The target is an alpha-ribazole phosphatase from Pseudomonadota, an enzyme of vitamin B12 biosynthesis. The site combines an arginine-rich pocket with neighboring aromatic and other hydrophobic side chains.

Target sequence: MSGEFVQIDLLRHGEAEGGACYRGRTDDPLTVTGWQQMWGAVDGVVPWQGIVSSPLSRCTSFASALAERRTVPLQIDERLREMDFGDWEGRTAAELMATAPDDLTRFWQNPLHCSPPRGESLLSLRKRVLAAWNEIVDRQRPVLIVTHGGPIRVILNHVLGTPPERLMEINVPHAAMFSLRVSKNHVQMEMAG

The binder is a nanobody with this starting sequence: EVQLVESGGGLVQAGDSLRLSCTASGRTISYLPVAWFRQAPGKEREFVSVINRSIGYIDYADSVRGRFSISADSAKNTVYLQMNSLKPEDTAVYYCAVTLAPGDVEVTDPDSYIHWGQGTQVTVSS

Numbering is sequential along each chain, and all mutations are in the binder. Structures and binding outcomes alike are computed, not measured.

Initially, the binder's CDR3 loop reaches the pocket around target Arg12 and Arg58, CDR1 and CDR3 both touch target Trp108, and CDR2 lies against target Asn171. Each round mutates the working design, the best so far, and is compared with it.

## Round 1: D104W+D109F

D104W+D109F is predicted to weaken binding. In CDR3, Asp104 forms salt bridges with target Arg12 and Arg58 and a hydrogen bond with target His13, while Asp109 touches target Ala20. The variant has no reliable modelled placement, but replacing a charge partner of two arginines with a bulky neutral ring is a likely cost.

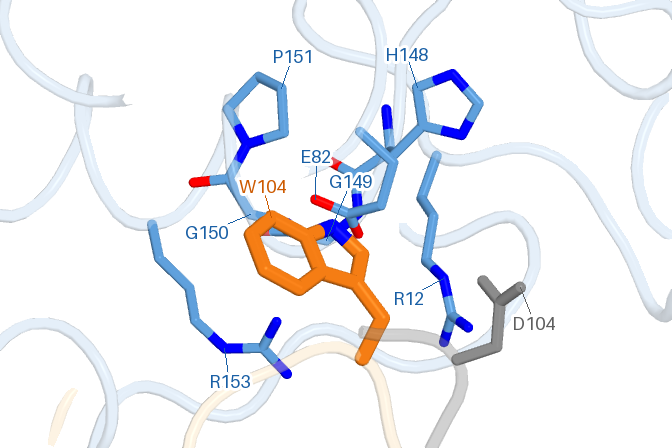
D104W overlaid on the earlier pose, with the old side chain gray, the new one orange, and target residues including Arg12, Glu82 and Arg153 blue. Only one of the repeated predictions is pictured each time, with dashes for its possible hydrogen bonds; the description keeps to bonds found in a majority of the models.

## Round 2: A101Q

The predicted effect of A101Q is negative. Ala101 in CDR3 uses its backbone to hydrogen-bond with target Arg153 and Met168. Glutamine needs more room and polar partners of its own, but the modelled complex is too uncertain to show whether it finds them.

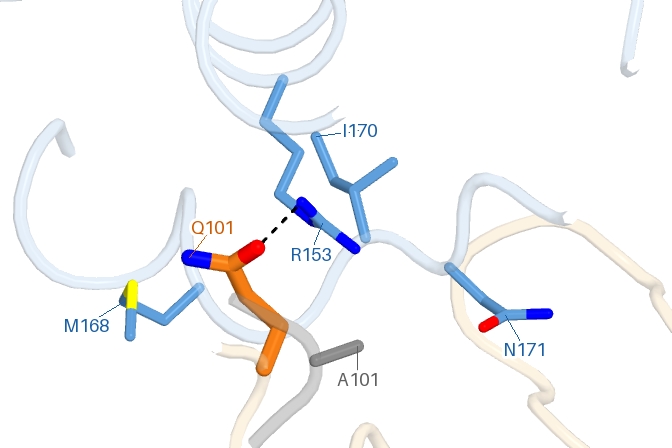
A101Q beside target Arg153, Met168 and Asn171.

## Round 3: I55K+P102W

I55K+P102W is disfavored by the calculation. Ile55 in CDR2 rests on target Asn171 and Phe178, and Pro102 in CDR3 sits among target Tyr22, Phe85 and Met168. Tryptophan may overfill that space, though without a dependable structure the added lysine charge is also suspect.

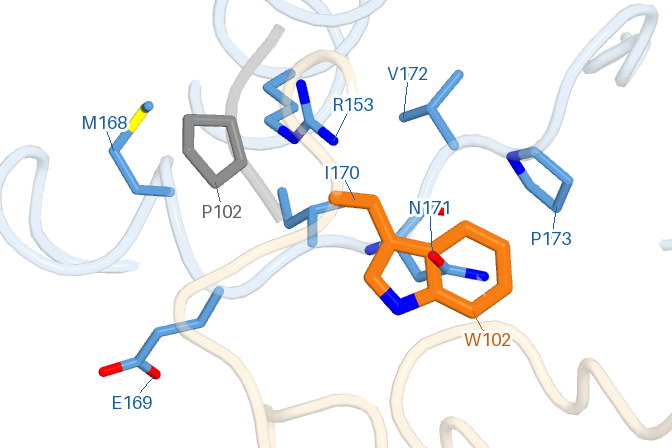
P102W overlaid on the earlier pose, with target Arg153, Met168 and Asn171.

## Round 4: I55E+L100P

For I55E+L100P, the predicted effect is negative. Glutamate puts a charge at the same CDR2 contact, and proline replaces CDR3's Leu100, which leans on target Trp108. No clear binding mode emerges; proline could both reduce that packing and distort the loop.

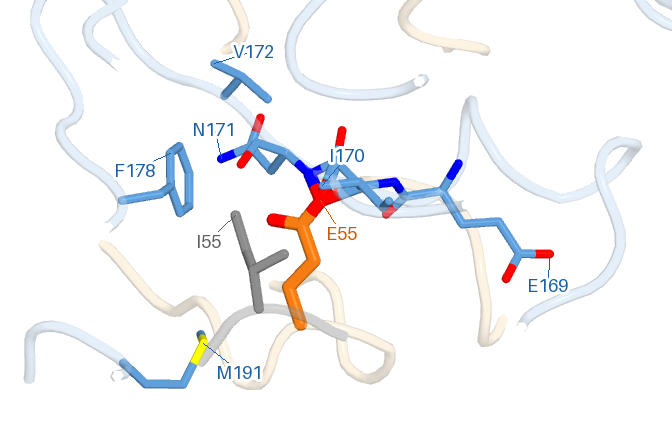
I55E near target Glu169, Asn171 and Phe178.

## Round 5: L32A

L32A is predicted to weaken binding. Leu32 in CDR1 contacts target Trp108 and Glu169. The variant cannot be placed with confidence, but alanine is probably too short to maintain these contacts.

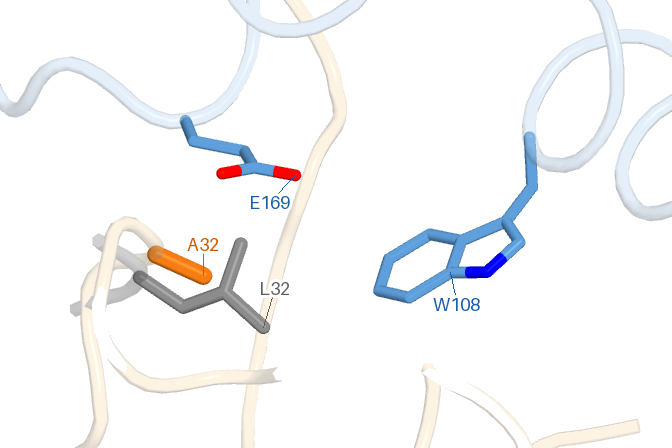
L32A with target Trp108 and Glu169.

## Round 6: L100R+S112G

The calculation disfavors L100R+S112G. Arginine brings charge to the hydrophobic contact with target Trp108. Ser112 in CDR3 only grazes target Ala20 and Ala93, though glycine there could loosen the loop. The variant's pose is uncertain, so both explanations are tentative.

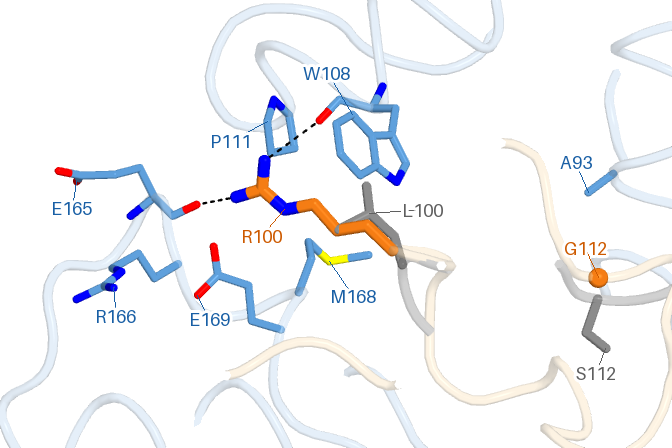
L100R and S112G with target Ala93, Trp108 and Met168.

## Round 7: S54G+T99D+E106V

S54G+T99D+E106V has a negative predicted effect. Ser54 in CDR2 has no consistent partner, and Thr99 in CDR3 merely brushes target Trp108. Binder Glu106 makes a hydrogen bond to target His174 that valine's side chain cannot. That loss is a plausible cause, but the mutations are not separated and yield no trustworthy structure.

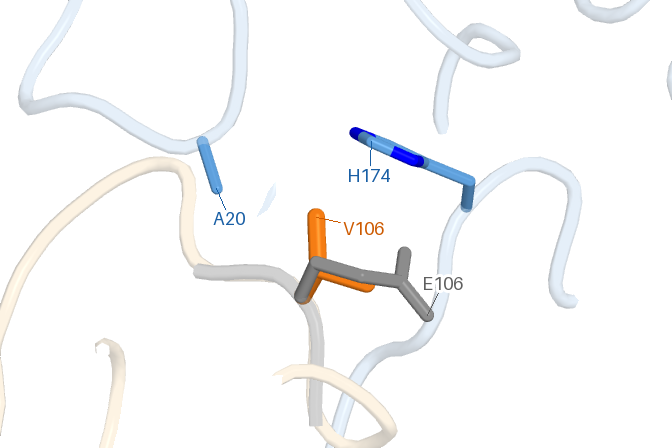
E106V near target Ala20 and His174.

## Round 8: T99A+G103L+D104H

T99A+G103L+D104H, all in CDR3, is predicted to weaken binding. The backbone of binder Gly103 hydrogen-bonds to target Arg12, and leucine may crowd that approach. Histidine also removes the negative charge at position 104, as tryptophan does in round 1. The new contacts are unresolved.

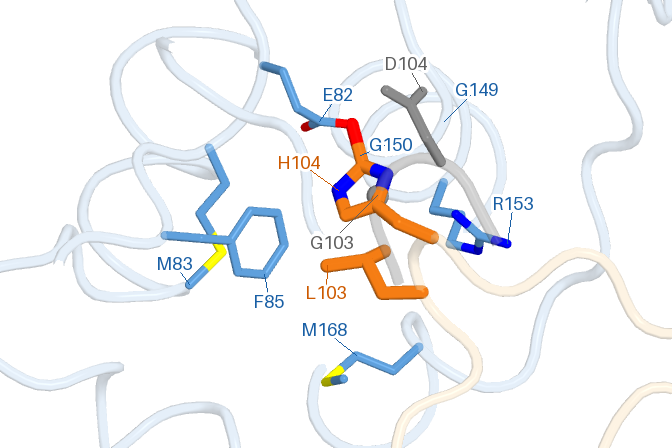
D104H and G103L among target Glu82, Phe85 and Arg153.

## Round 9: L100W+I114V

The predicted effect of L100W+I114V is negative. Both original CDR3 residues touch target Trp108, and Ile114 also reaches target Met97 and Leu104. Tryptophan may be too large or valine too small; no convincing pose is available to decide.

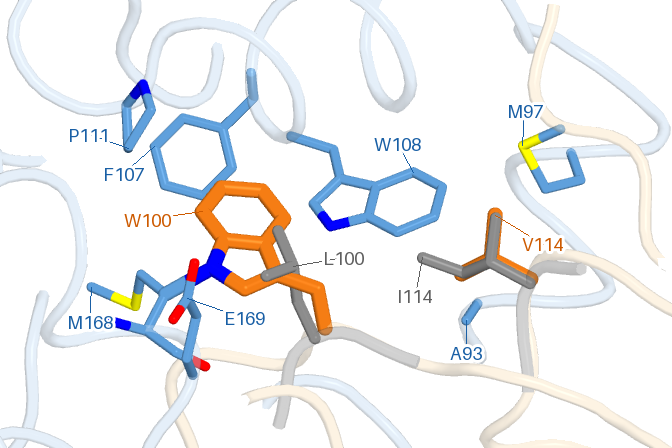
L100W and I114V with target Met97, Phe107 and Trp108.

## Round 10: L100F

L100F is predicted to leave binding about unchanged. Phenylalanine keeps the contact with target Trp108 and adds target Phe107, Pro111 and Met168, while binder Ser54 now touches target Glu169. The ring appears to fit, but extra contacts need not bring an advantage. The starting sequence remains the working design.

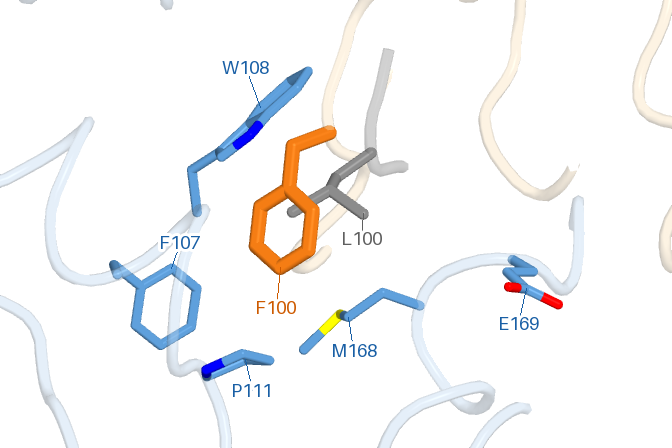
L100F among target Phe107, Trp108, Pro111 and Met168.

## Round 11: A101Q+S112M

A101Q+S112M is predicted to strengthen binding greatly and becomes the working design. Where serine hardly reached the target, Met112 lies against target Ala20, Cys21, Tyr22 and Thr92. Binder Gln101 loses the backbone bond to target Met168, keeps the one to target Arg153 and adds a hydrogen bond to target Asn171.

Because A101Q alone is disfavored, methionine makes the difference between these two variants, perhaps by anchoring CDR3 with its long nonpolar side chain. Whether glutamine then helps is unknown, since S112M is not tested alone.

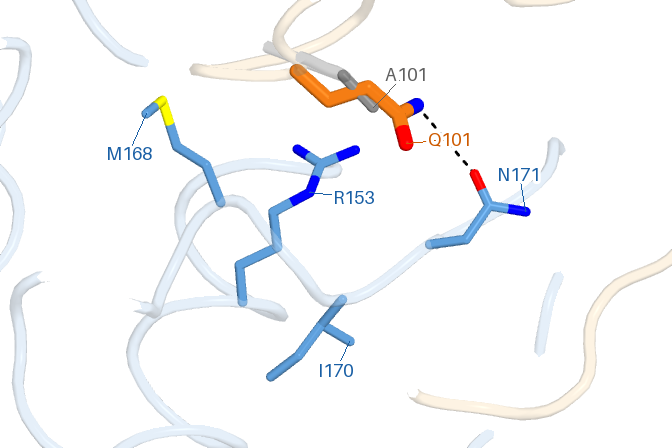
A101Q with target Arg153, Met168, Ile170 and Asn171.

## Round 12: L32I+I114L

L32I+I114L is disfavored by the calculation and is dropped. Binder Ile32 still touches target Trp108, and binder Leu114 keeps target Leu104 and Trp108 while adding Ala93. Binder Leu100 loses contact with target Phe107, but these small shifts do not clearly explain the result.

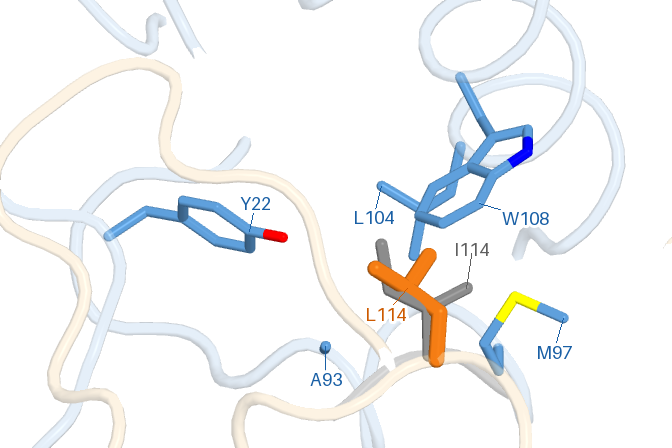
I114L near target Ala93, Leu104 and Trp108.

## Round 13: I55T

I55T has a large positive predicted effect and is carried forward. This CDR2 position shifts from target Ile170 and Asn171 to target Glu169. Binder Ser54 now hydrogen-bonds to that glutamate's side chain instead of its backbone, and binder Gln101 gains hydrogen bonds to target Arg153 and the Met168 backbone.

Binder Asn52 and Tyr57 give up some packing. The smaller, more polar threonine may let the loop settle better against this polar edge of the site.

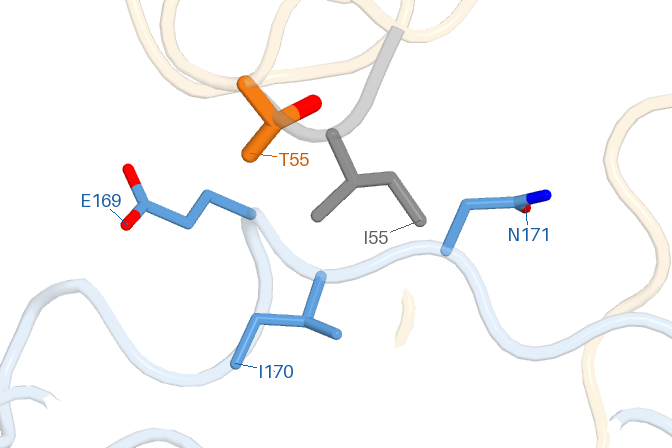
I55T beside target Glu169, Ile170 and Asn171.

## Round 14: L32I+P102V+H115Y

The calculation favors L32I+P102V+H115Y, and all three enter the working design. Binder Val102 retains proline's contacts with target Phe85, Phe107 and Met168 and adds Tyr22. At the end of CDR3, Tyr115 stays on target Trp108 and reaches farther than histidine, touching target Met97 and hydrogen-bonding to target Thr105. Binder Ile32 contacts target Trp108 as leucine did.

Meanwhile, binder Gln101 trades its contacts with target Arg153 for a hydrogen bond to the backbone of target Glu169. Fuller hydrophobic packing may explain the gain, but no single mutation can be credited.

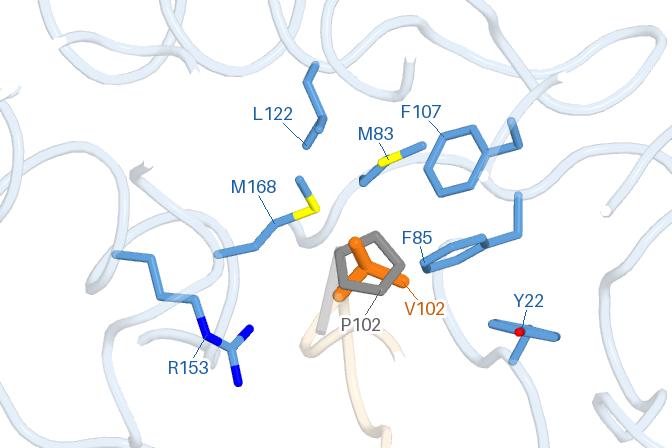
P102V among target Tyr22, Phe85, Phe107 and Met168.

## Round 15: I32F+Y113S

I32F+Y113S is predicted to weaken binding sharply and is not kept. Binder Phe32 touches target Met168 as well as Trp108, but binder Arg27 loses its packing and hydrogen bond with that tryptophan, and binder Val102 loses target Tyr22. The larger ring may displace its neighbors. Position 113 in CDR3 only skims target Ala93 either way, though its tyrosine might support the loop's shape.

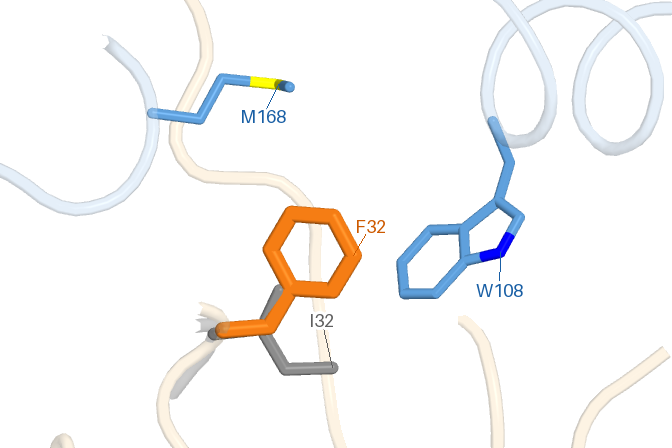
I32F beside target Trp108 and Met168.

## What this target wants

The best design overall comes from round 14. It carries L32I+I55T+A101Q+P102V+S112M+H115Y, has a confidently modelled interface, and is strongly favored over the start by the calculation.

Final sequence: EVQLVESGGGLVQAGDSLRLSCTASGRTISYIPVAWFRQAPGKEREFVSVINRSTGYIDYADSVRGRFSISADSAKNTVYLQMNSLKPEDTAVYYCAVTLQVGDVEVTDPDMYIYWGQGTQVTVSS

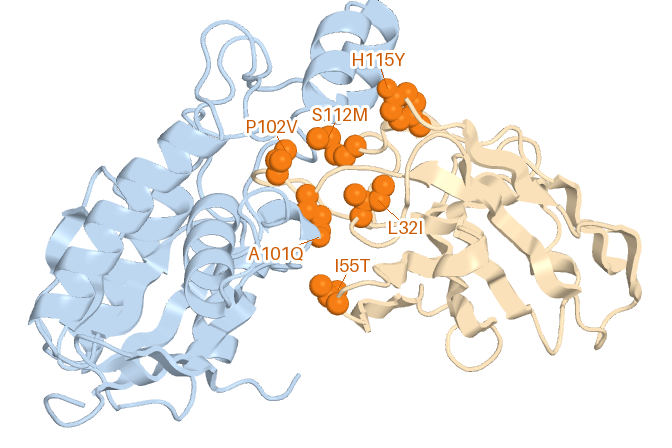
The final complex, with the target pale blue, the binder pale orange and side chains that differ from the start as orange spheres.

The predictions favor acidic side chains at the basic pocket. In the final model, binder Asp104 pairs with target Arg12, Arg23 and Arg58 despite the nearby target Glu82, and binder Glu106 engages target Arg12 and His174. Every variant replacing either acid or binder Gly103 is disfavored, although each also carries other mutations.

Around the pocket, the predictions favor well-fitted hydrophobic packing. Binder Ile32, Leu100, Ile114 and Tyr115 join Arg27 around target Trp108, while a compact Val102 and a long Met112 both meet target Tyr22. Along target Met168 and Glu169, they favor polar binder residues: Ser54, Thr55 and Gln101, the last only in company with Met112.

The calculations argue against shrinking binder position 32 to alanine. Less directly, since the mutations come in combinations, they discourage large rings at 32 or 102 and proline, arginine or tryptophan at 100. Even phenylalanine at 100, which adds contacts, brings no predicted gain.